# Minibinder design against DNA primase TraC

The target is DNA primase TraC from [Eubacterium] infirmum.

Target sequence: MTKNYREEIADFFILALDEDPIEFIKGWNFSQTGSPMNSFTYKEYSGINKLYLKIIEVKNGYGDNRWLTFKQIQDKGYHLQKGAKGAKVEYYIPYDNKEKKWISFDEYNKYSRDPEFDDERFSLKQRIYTVFNASLIDGIE

Starting minibinder, the first parent: HELTLEDIRKFRKFLEEVIRDMEEEMRFLGNYSEENIELLRLLKRTLKIVRKLEKEYEEAERQ

Folding the sequences together gives this model.
Amino acid sequence: MTKNYREEIADFFILALDEDPIEFIKGWNFSQTGSPMNSFTYKEYSGINKLYLKIIEVKNGYGDNRWLTFKQIQDKGYHLQKGAKGAKVEYYIPYDNKEKKWISFDEYNKYSRDPEFDDERFSLKQRIYTVFNASLIDGIE
Amino acid sequence: HELTLEDIRKFRKFLEEVIRDMEEEMRFLGNYSEENIELLRLLKRTLKIVRKLEKEYEEAERQ
Repeated sequence: MTKNYREEIADFFILALDEDPIEFIKGWNFSQTGSPMNSFTYKEYSGINKLYLKIIEVKNGYGDNRWLTFKQIQDKGYHLQKGAKGAKVEYYIPYDNKEKKWISFDEYNKYSRDPEFDDERFSLKQRIYTVFNASLIDGIE
Repeated sequence: HELTLEDIRKFRKFLEEVIRDMEEEMRFLGNYSEENIELLRLLKRTLKIVRKLEKEYEEAERQ
């Protein structure tokens, strides 16, 4: 049961803000890039994933807000630098326990509006995957 | 390399977006874990500090 992720975020904020909020905010904006984004879909990460990836960018001095999975790197013909360290992100997907298949949130929302619907039929399954900052990737511009 | 009012506002907006996203996700998914609740409290406390700092910088730039 892994979950130091939320503790890591909390520890980072507590220490930084208790000691020097001004220097913390300066470091936070050093890259002058936008919010962490998925470079394949061009969608911004949201919620805790956005926060965690931004913390990684700040701690490592990455000047880039683009993140890719290893598969996306390979599919584009890019090359991950030797020794590159990834970051883990969370994703929740609805699962239909009756039909034994994954469904979209749009489909889940349609079912949830049905008054005859059994809310125990669906569960939200967590998936975790690894993404790499563009600054660790050769061939991407 | 001085902290500017714009820098503070960017950080505030970032925090506001994260807090909004987390609250929406928790309502939608029902994942009201203790860890999520405590992190959200920390972020909201941080936001109060940042808003106070923003107000101080706005007053200093009053011309």

Structures and outcomes alike were computed, not measured, so an experiment might show something different.

## Trial 1: F14→L

This single substitution in helix 1 of the binder was far inferior to the parent by the score, and the parent was kept. In the parent, F14 lay against W28, K50, L51 and K54 of the target; L14 kept only W28. Leucine is smaller than phenylalanine and has no aromatic ring, which probably left much of that surface uncovered. Elsewhere, binder residues H1 and D7 lost their backbone hydrogen bonds to target K26 and N29, while binder E25 gained a salt bridge with target R6. That new charge pairing evidently did not make up the difference.

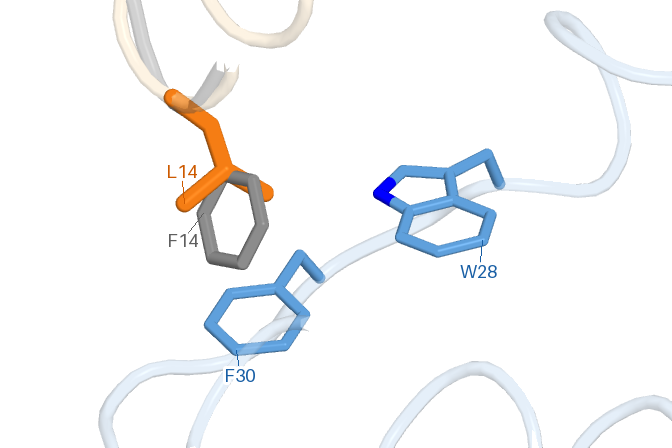
Binder F14→L, with the old side chain gray, the new one orange, and target residues W28 and F30 blue. Dashes in these pictures mark polar contacts in a single prediction; the text follows the consensus of the predictions, so the two can differ.

## Trial 2: E25→F, E35→Y, L42→V

Together these three substitutions gave a predicted loss, so the parent stayed in place. At the end of helix 1, E25 had only grazed target Y92, whereas F25 rested fully against it. In helix 2, Y35 kept E35's contact with target R6 and added E7. L42, also in helix 2, had touched A10, F13 and I14 of the target; V42 held only I14. Valine's shorter side chain may have cost some nonpolar cover there, but the trial cannot separate that from the other two changes.

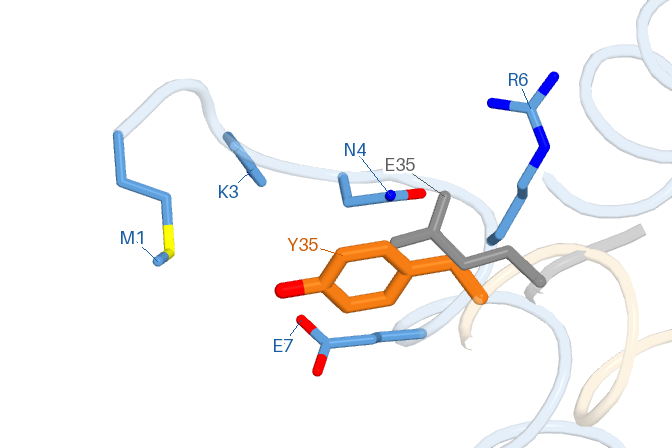
Binder E35→Y beside target residues M1, K3, N4, R6 and E7.

## Trial 3: L3→M, F14→W, V18→E

By the score this combination was far inferior, and the parent remained. The model did not settle on a trustworthy pose, so the new contacts cannot be read. In the parent, L3 in the N-terminal loop met target I22, I25 and K26, F14 covered W28, K50, L51 and K54, and V18 in helix 1 touched L51. V18→E put a negative charge where a nonpolar side chain had faced a leucine, a plausible source of trouble, though the trial does not isolate it.

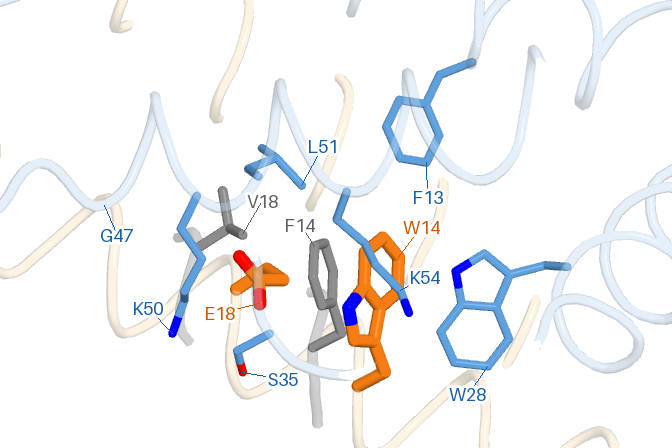
Binder F14→W and V18→E near target residues F13, W28, S35, G47, K50, L51 and K54.

## Trial 4: I8→L, F14→I, F28→G

A large predicted loss followed from this set, all in helix 1, and the parent was retained. Again the pose was too uncertain to interpret. Before the change, I8 made only slight contact with target I25, F14 spanned W28, K50, L51 and K54, and F28 lay against F105 and N109. Glycine has no side chain to replace the phenylalanine at 28, so contact was probably lost there, but F14→I changed a second aromatic position at the same time.

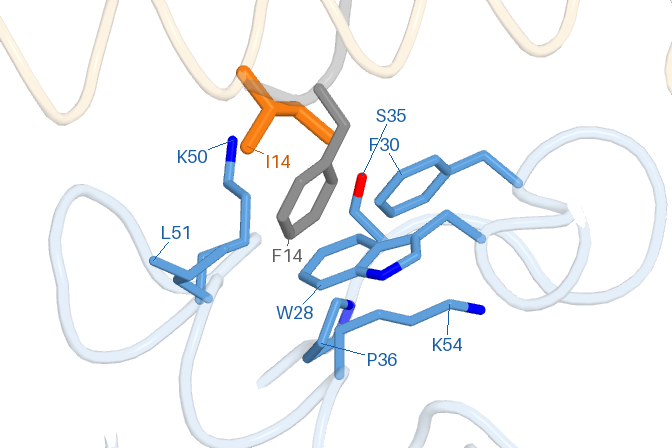
Binder F14→I near target residues W28, F30, S35, P36, K50, L51 and K54.

## Trial 5: D21→N, E25→M, N36→Q

The triple substitution was far inferior by the score; the parent did not change. D21, in helix 1, had met S46 and G47 of the target and its side chain had hydrogen-bonded to the backbone of G47. N21 only brushed G47. M25 found no lasting partner on the target, and in helix 2 Q36 still touched target R6 but lost the hydrogen bond that N36 had made to it. The loss of polar contacts at 21 and 36 may have contributed, in shares that cannot be assigned.

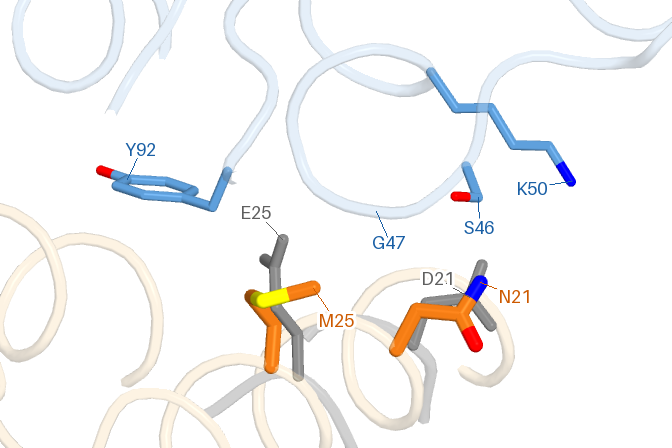
Binder D21→N and E25→M near target residues S46, G47, K50 and Y92.

## Trial 6: D7→K, E25→L, L53→F

These changes were expected to hurt binding badly, and the parent was kept. Near the start of helix 1, D7's backbone had hydrogen-bonded to target N29; K7 had no steady contact. L25 gained target Y92. Late in helix 2, F53 extended L53's contact with I22 to P21 and I25 as well. Binder residues L3, L15 and M22, however, lost contacts with target I22, F13 and G47. The larger ring at 53 did widen local contact, so the contacts there do not explain the drop.

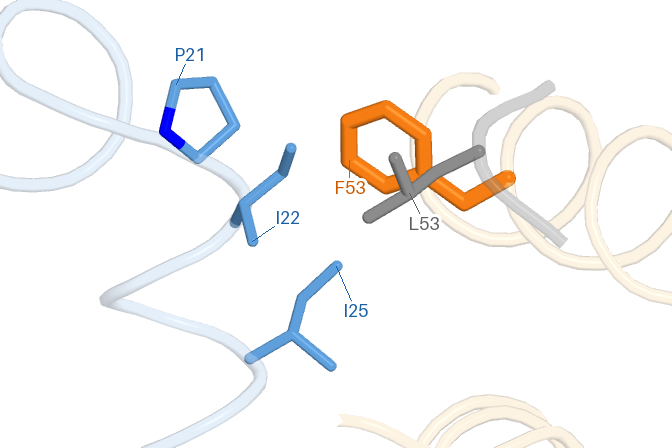
Binder L53→F against target residues P21, I22 and I25.

## Trial 7: L3→I

Isoleucine in the N-terminal loop scored about level with the parent, which was therefore not replaced. I3 touched the same three target residues as L3 had: I22, I25 and K26. The two side chains are both nonpolar and equal in size, which probably accounts for the near-identical result.

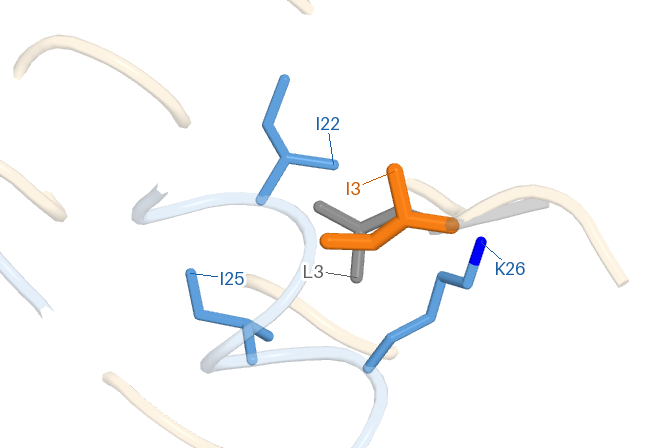
Binder L3→I beside target residues I22, I25 and K26.

## Trial 8: I8→V, E25→H, F28→M

Far inferior by the score, this combination left the parent unchanged. V8 lost the slight contact that I8 had made with target I25. H25 moved into fuller contact with Y92, and M28 exchanged F28's partners F105 and N109 for Y108 and L124. Other binder residues lost ground too: F14 no longer reached target K54, E17 lost its salt bridge with K50, and M22 left G47. The missing salt bridge probably removed a favorable charge pairing, but which substitution caused that is unclear.

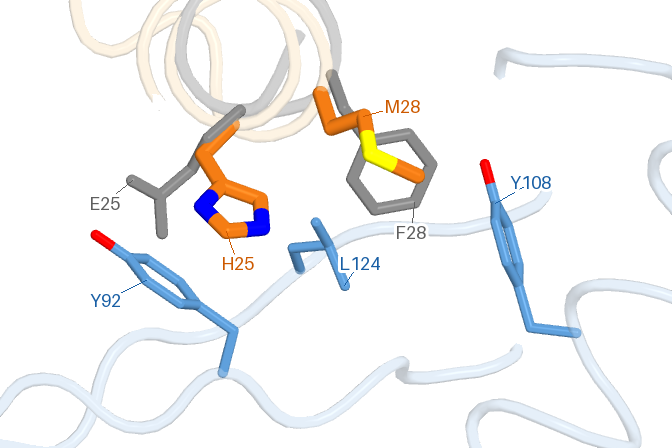
Binder E25→H and F28→M near target residues Y92, Y108 and L124.

## Trial 9: F11→I, D21→S, L29→F

This set, all in helix 1, gave a predicted loss, and the parent was carried on. I11 gave up F11's contact with target F24 but kept I25 and W28 and added F30. S21 only skimmed G47, without D21's hydrogen bond to that residue's backbone or its contact with S46. F29 stayed on Y92 and L124 but lost F105. Serine is shorter than aspartate and uncharged, which may have weakened the contact near G47; the other two changes could matter as much.

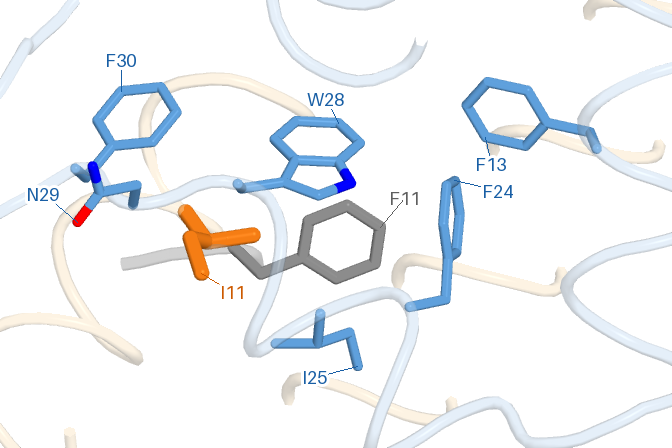
Binder F11→I near target residues F13, F24, I25, W28, N29 and F30.

## Trial 10: L39→K

On its own, this helix 2 substitution was expected to hurt severely, and the parent stayed. L39 had nestled against R6, I9 and I48 of the target. With K39 the model gave no dependable pose, so the new contacts are unknown. Lysine would bring a positive charge to a site holding two isoleucines and the likewise positive R6, a likely reason for the large loss.

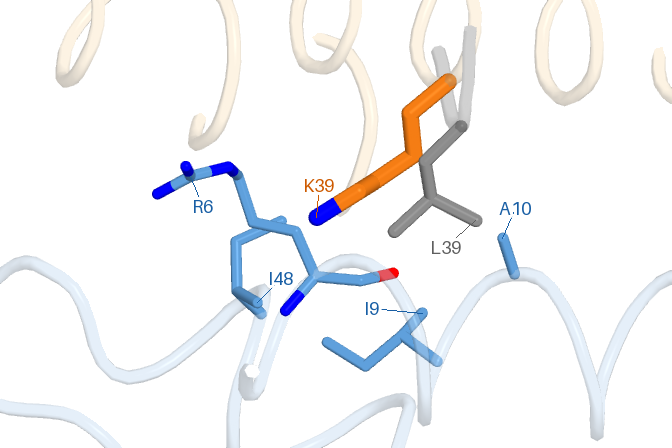
Binder L39→K near target residues R6, I9, A10 and I48.

## Trial 11: L3→K

Lysine in the N-terminal loop came out about even with the parent, which was kept. K3 left I22, I25 and K26 of the target and made only a light touch on Q32, and H1 lost its backbone hydrogen bond to K26. Nearby, binder T4 took up contact with I22 and K26, and binder I8 with I22. Those neighbors may have offset what position 3 gave up.

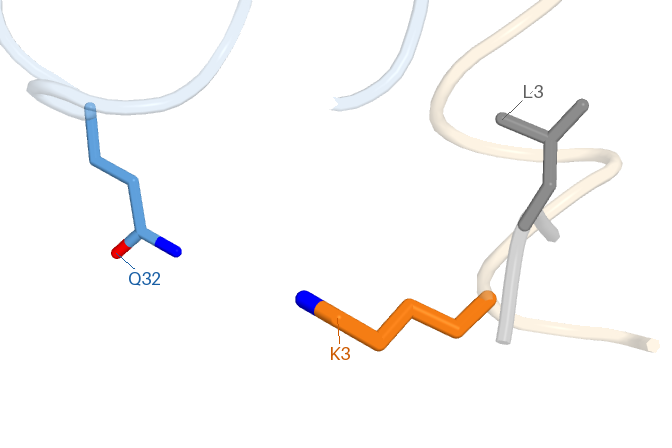
Binder L3→K near target residue Q32.

## Trial 12: T46→F

This helix 2 substitution was superior by the score, and the design carrying F46 became the new parent. T46 had touched only F13 and L17 of the target. F46 kept both and added A16, P21 and F24. A large aromatic side chain probably suits this mostly nonpolar patch better than small, polar threonine. There were costs: binder L15 lost its contact with target F13, and binder E35 came near target E7, which has the same charge.

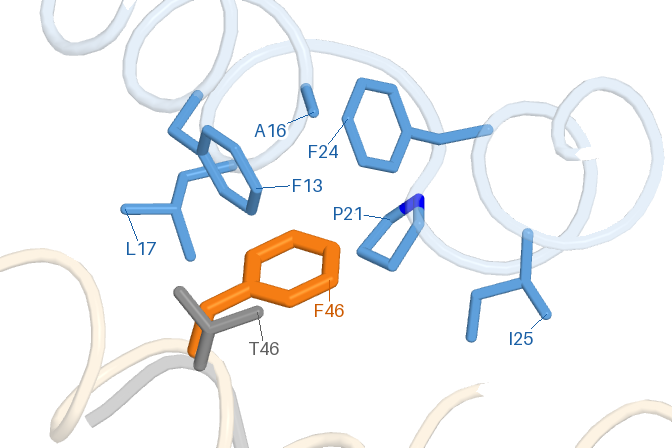
Binder T46→F against target residues F13, A16, L17, P21, F24 and I25.

## Trial 13: E25→H

Tested alone on the F46 parent, this substitution was far inferior by the score, and the parent held. H25 made fuller contact with target Y92 than E25 had. Meanwhile, H1 lost its backbone hydrogen bond to target K26 and F28 lost contact with F105. Contact with Y92 was therefore not enough, and the listed contacts do not clearly explain so large a drop.

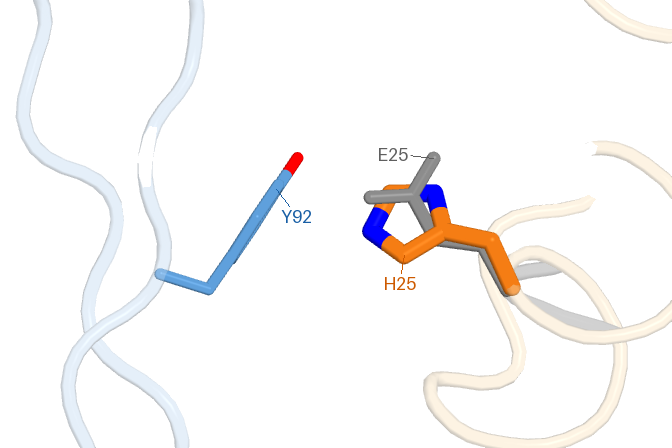
Binder E25→H beside target residue Y92.

## Trial 14: F14→V, E17→Q, F28→R

A severe predicted loss came with this helix 1 set, so the parent was not replaced. V14 retained only a faint contact with W28 where F14 had also covered K50, L51 and K54 of the target. Q17 had no steady partner, ending E17's salt bridge with K50. R28 kept F105, lost Y108 and L124, and formed a salt bridge with target E44. Valine's small side chain probably left the site around W28 poorly filled, though the three effects cannot be separated.

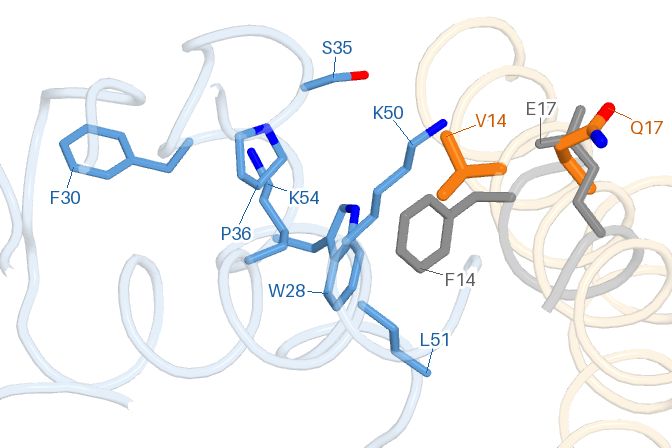
Binder F14→V and E17→Q near target residues W28, F30, S35, P36, K50, L51 and K54.

## Trial 15: F28→M, L42→F, L53→Q

Taken together, these substitutions were inferior by the score, and the parent remained. M28 kept just a slight contact with L124, losing F105 and Y108 of the target. F42 touched I14 but no longer A10 or F13. Q53 still met I22, as L53 had. Swapping the aromatic ring at 28 for a flexible chain may have cost contact, but position 42 lost partners as well.

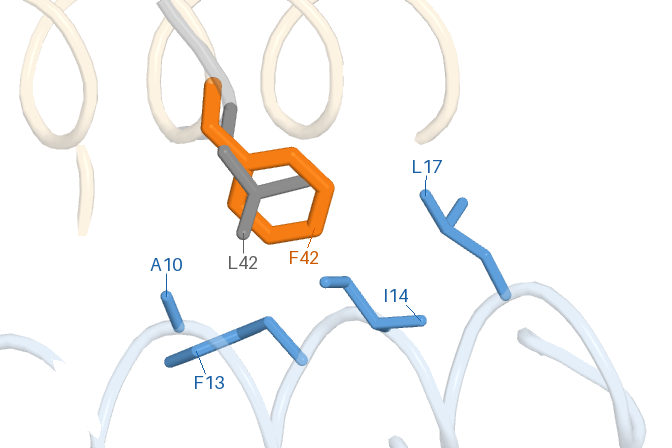
Binder L42→F near target residues A10, F13, I14 and L17.

## Trial 16: K10→Q, L15→M, L29→V

This helix 1 combination was superior by the score and became the new parent. Q10 rested against target F30, where K10 had found no steady partner. M15 met F13, a contact L15 lacked in this parent. V29 kept L29's contacts with Y92 and L124. Binder E25 and N31 also gained Y92, N31 through a hydrogen bond, while L39 lost I48. The added contacts may explain the predicted gain, but credit cannot be divided among the three substitutions.

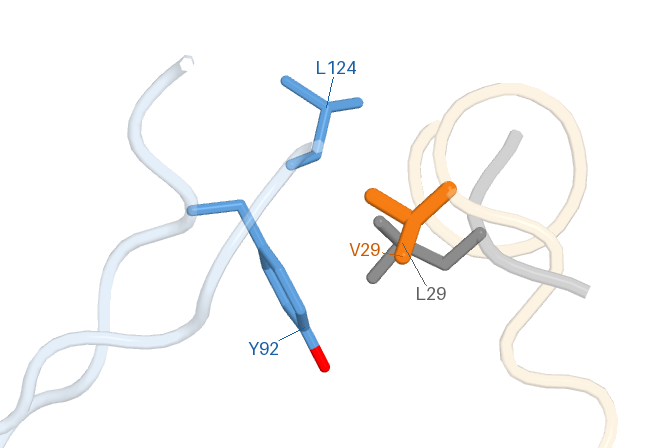
Binder L29→V beside target residues Y92 and L124.

## Final design

The parent from trial 16 was the best overall, with a predicted gain over the start. It carries K10→Q, L15→M, L29→V and T46→F.

Final sequence: HELTLEDIRQFRKFMEEVIRDMEEEMRFVGNYSEENIELLRLLKRFLKIVRKLEKEYEEAERQ

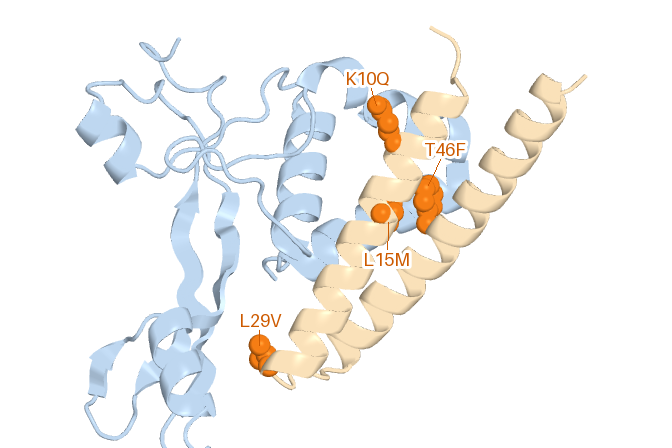
The whole final complex, with the target pale blue, the binder pale orange, and the side chains that differ from the start as orange spheres.

## What this target wants from a binder

The predictions favor two binder helices that present mostly nonpolar side chains, with polar groups at a few points. The clearest lessons come from single substitutions. Position 46 favored a large aromatic side chain over threonine, against target F13, A16, L17, P21 and F24. Position 14 favored phenylalanine against W28, K50, L51 and K54: leucine alone was costly, and sets containing tryptophan, isoleucine or valine also fell far short. Position 39 favored leucine, and a positive charge beside R6 is best avoided.

Glutamate is the safer choice at 25. Histidine alone was far inferior, and every set that replaced this glutamate lost ground, even when contact with Y92 grew. Position 3 is more forgiving, since isoleucine and lysine each scored about level with leucine.

Other advice is tentative because the substitutions came in groups. Keeping phenylalanine at 28, leucine at 42, aspartate at 21 near G47, glutamate at 17 near K50 and asparagine at 36 near R6 is favored, as every set that changed them was inferior. Glutamine at 10, methionine at 15 and valine at 29 are favored as a trio, not individually. More contact alone is a poor guide: phenylalanine at 53 touched more of the target, yet its set was far inferior.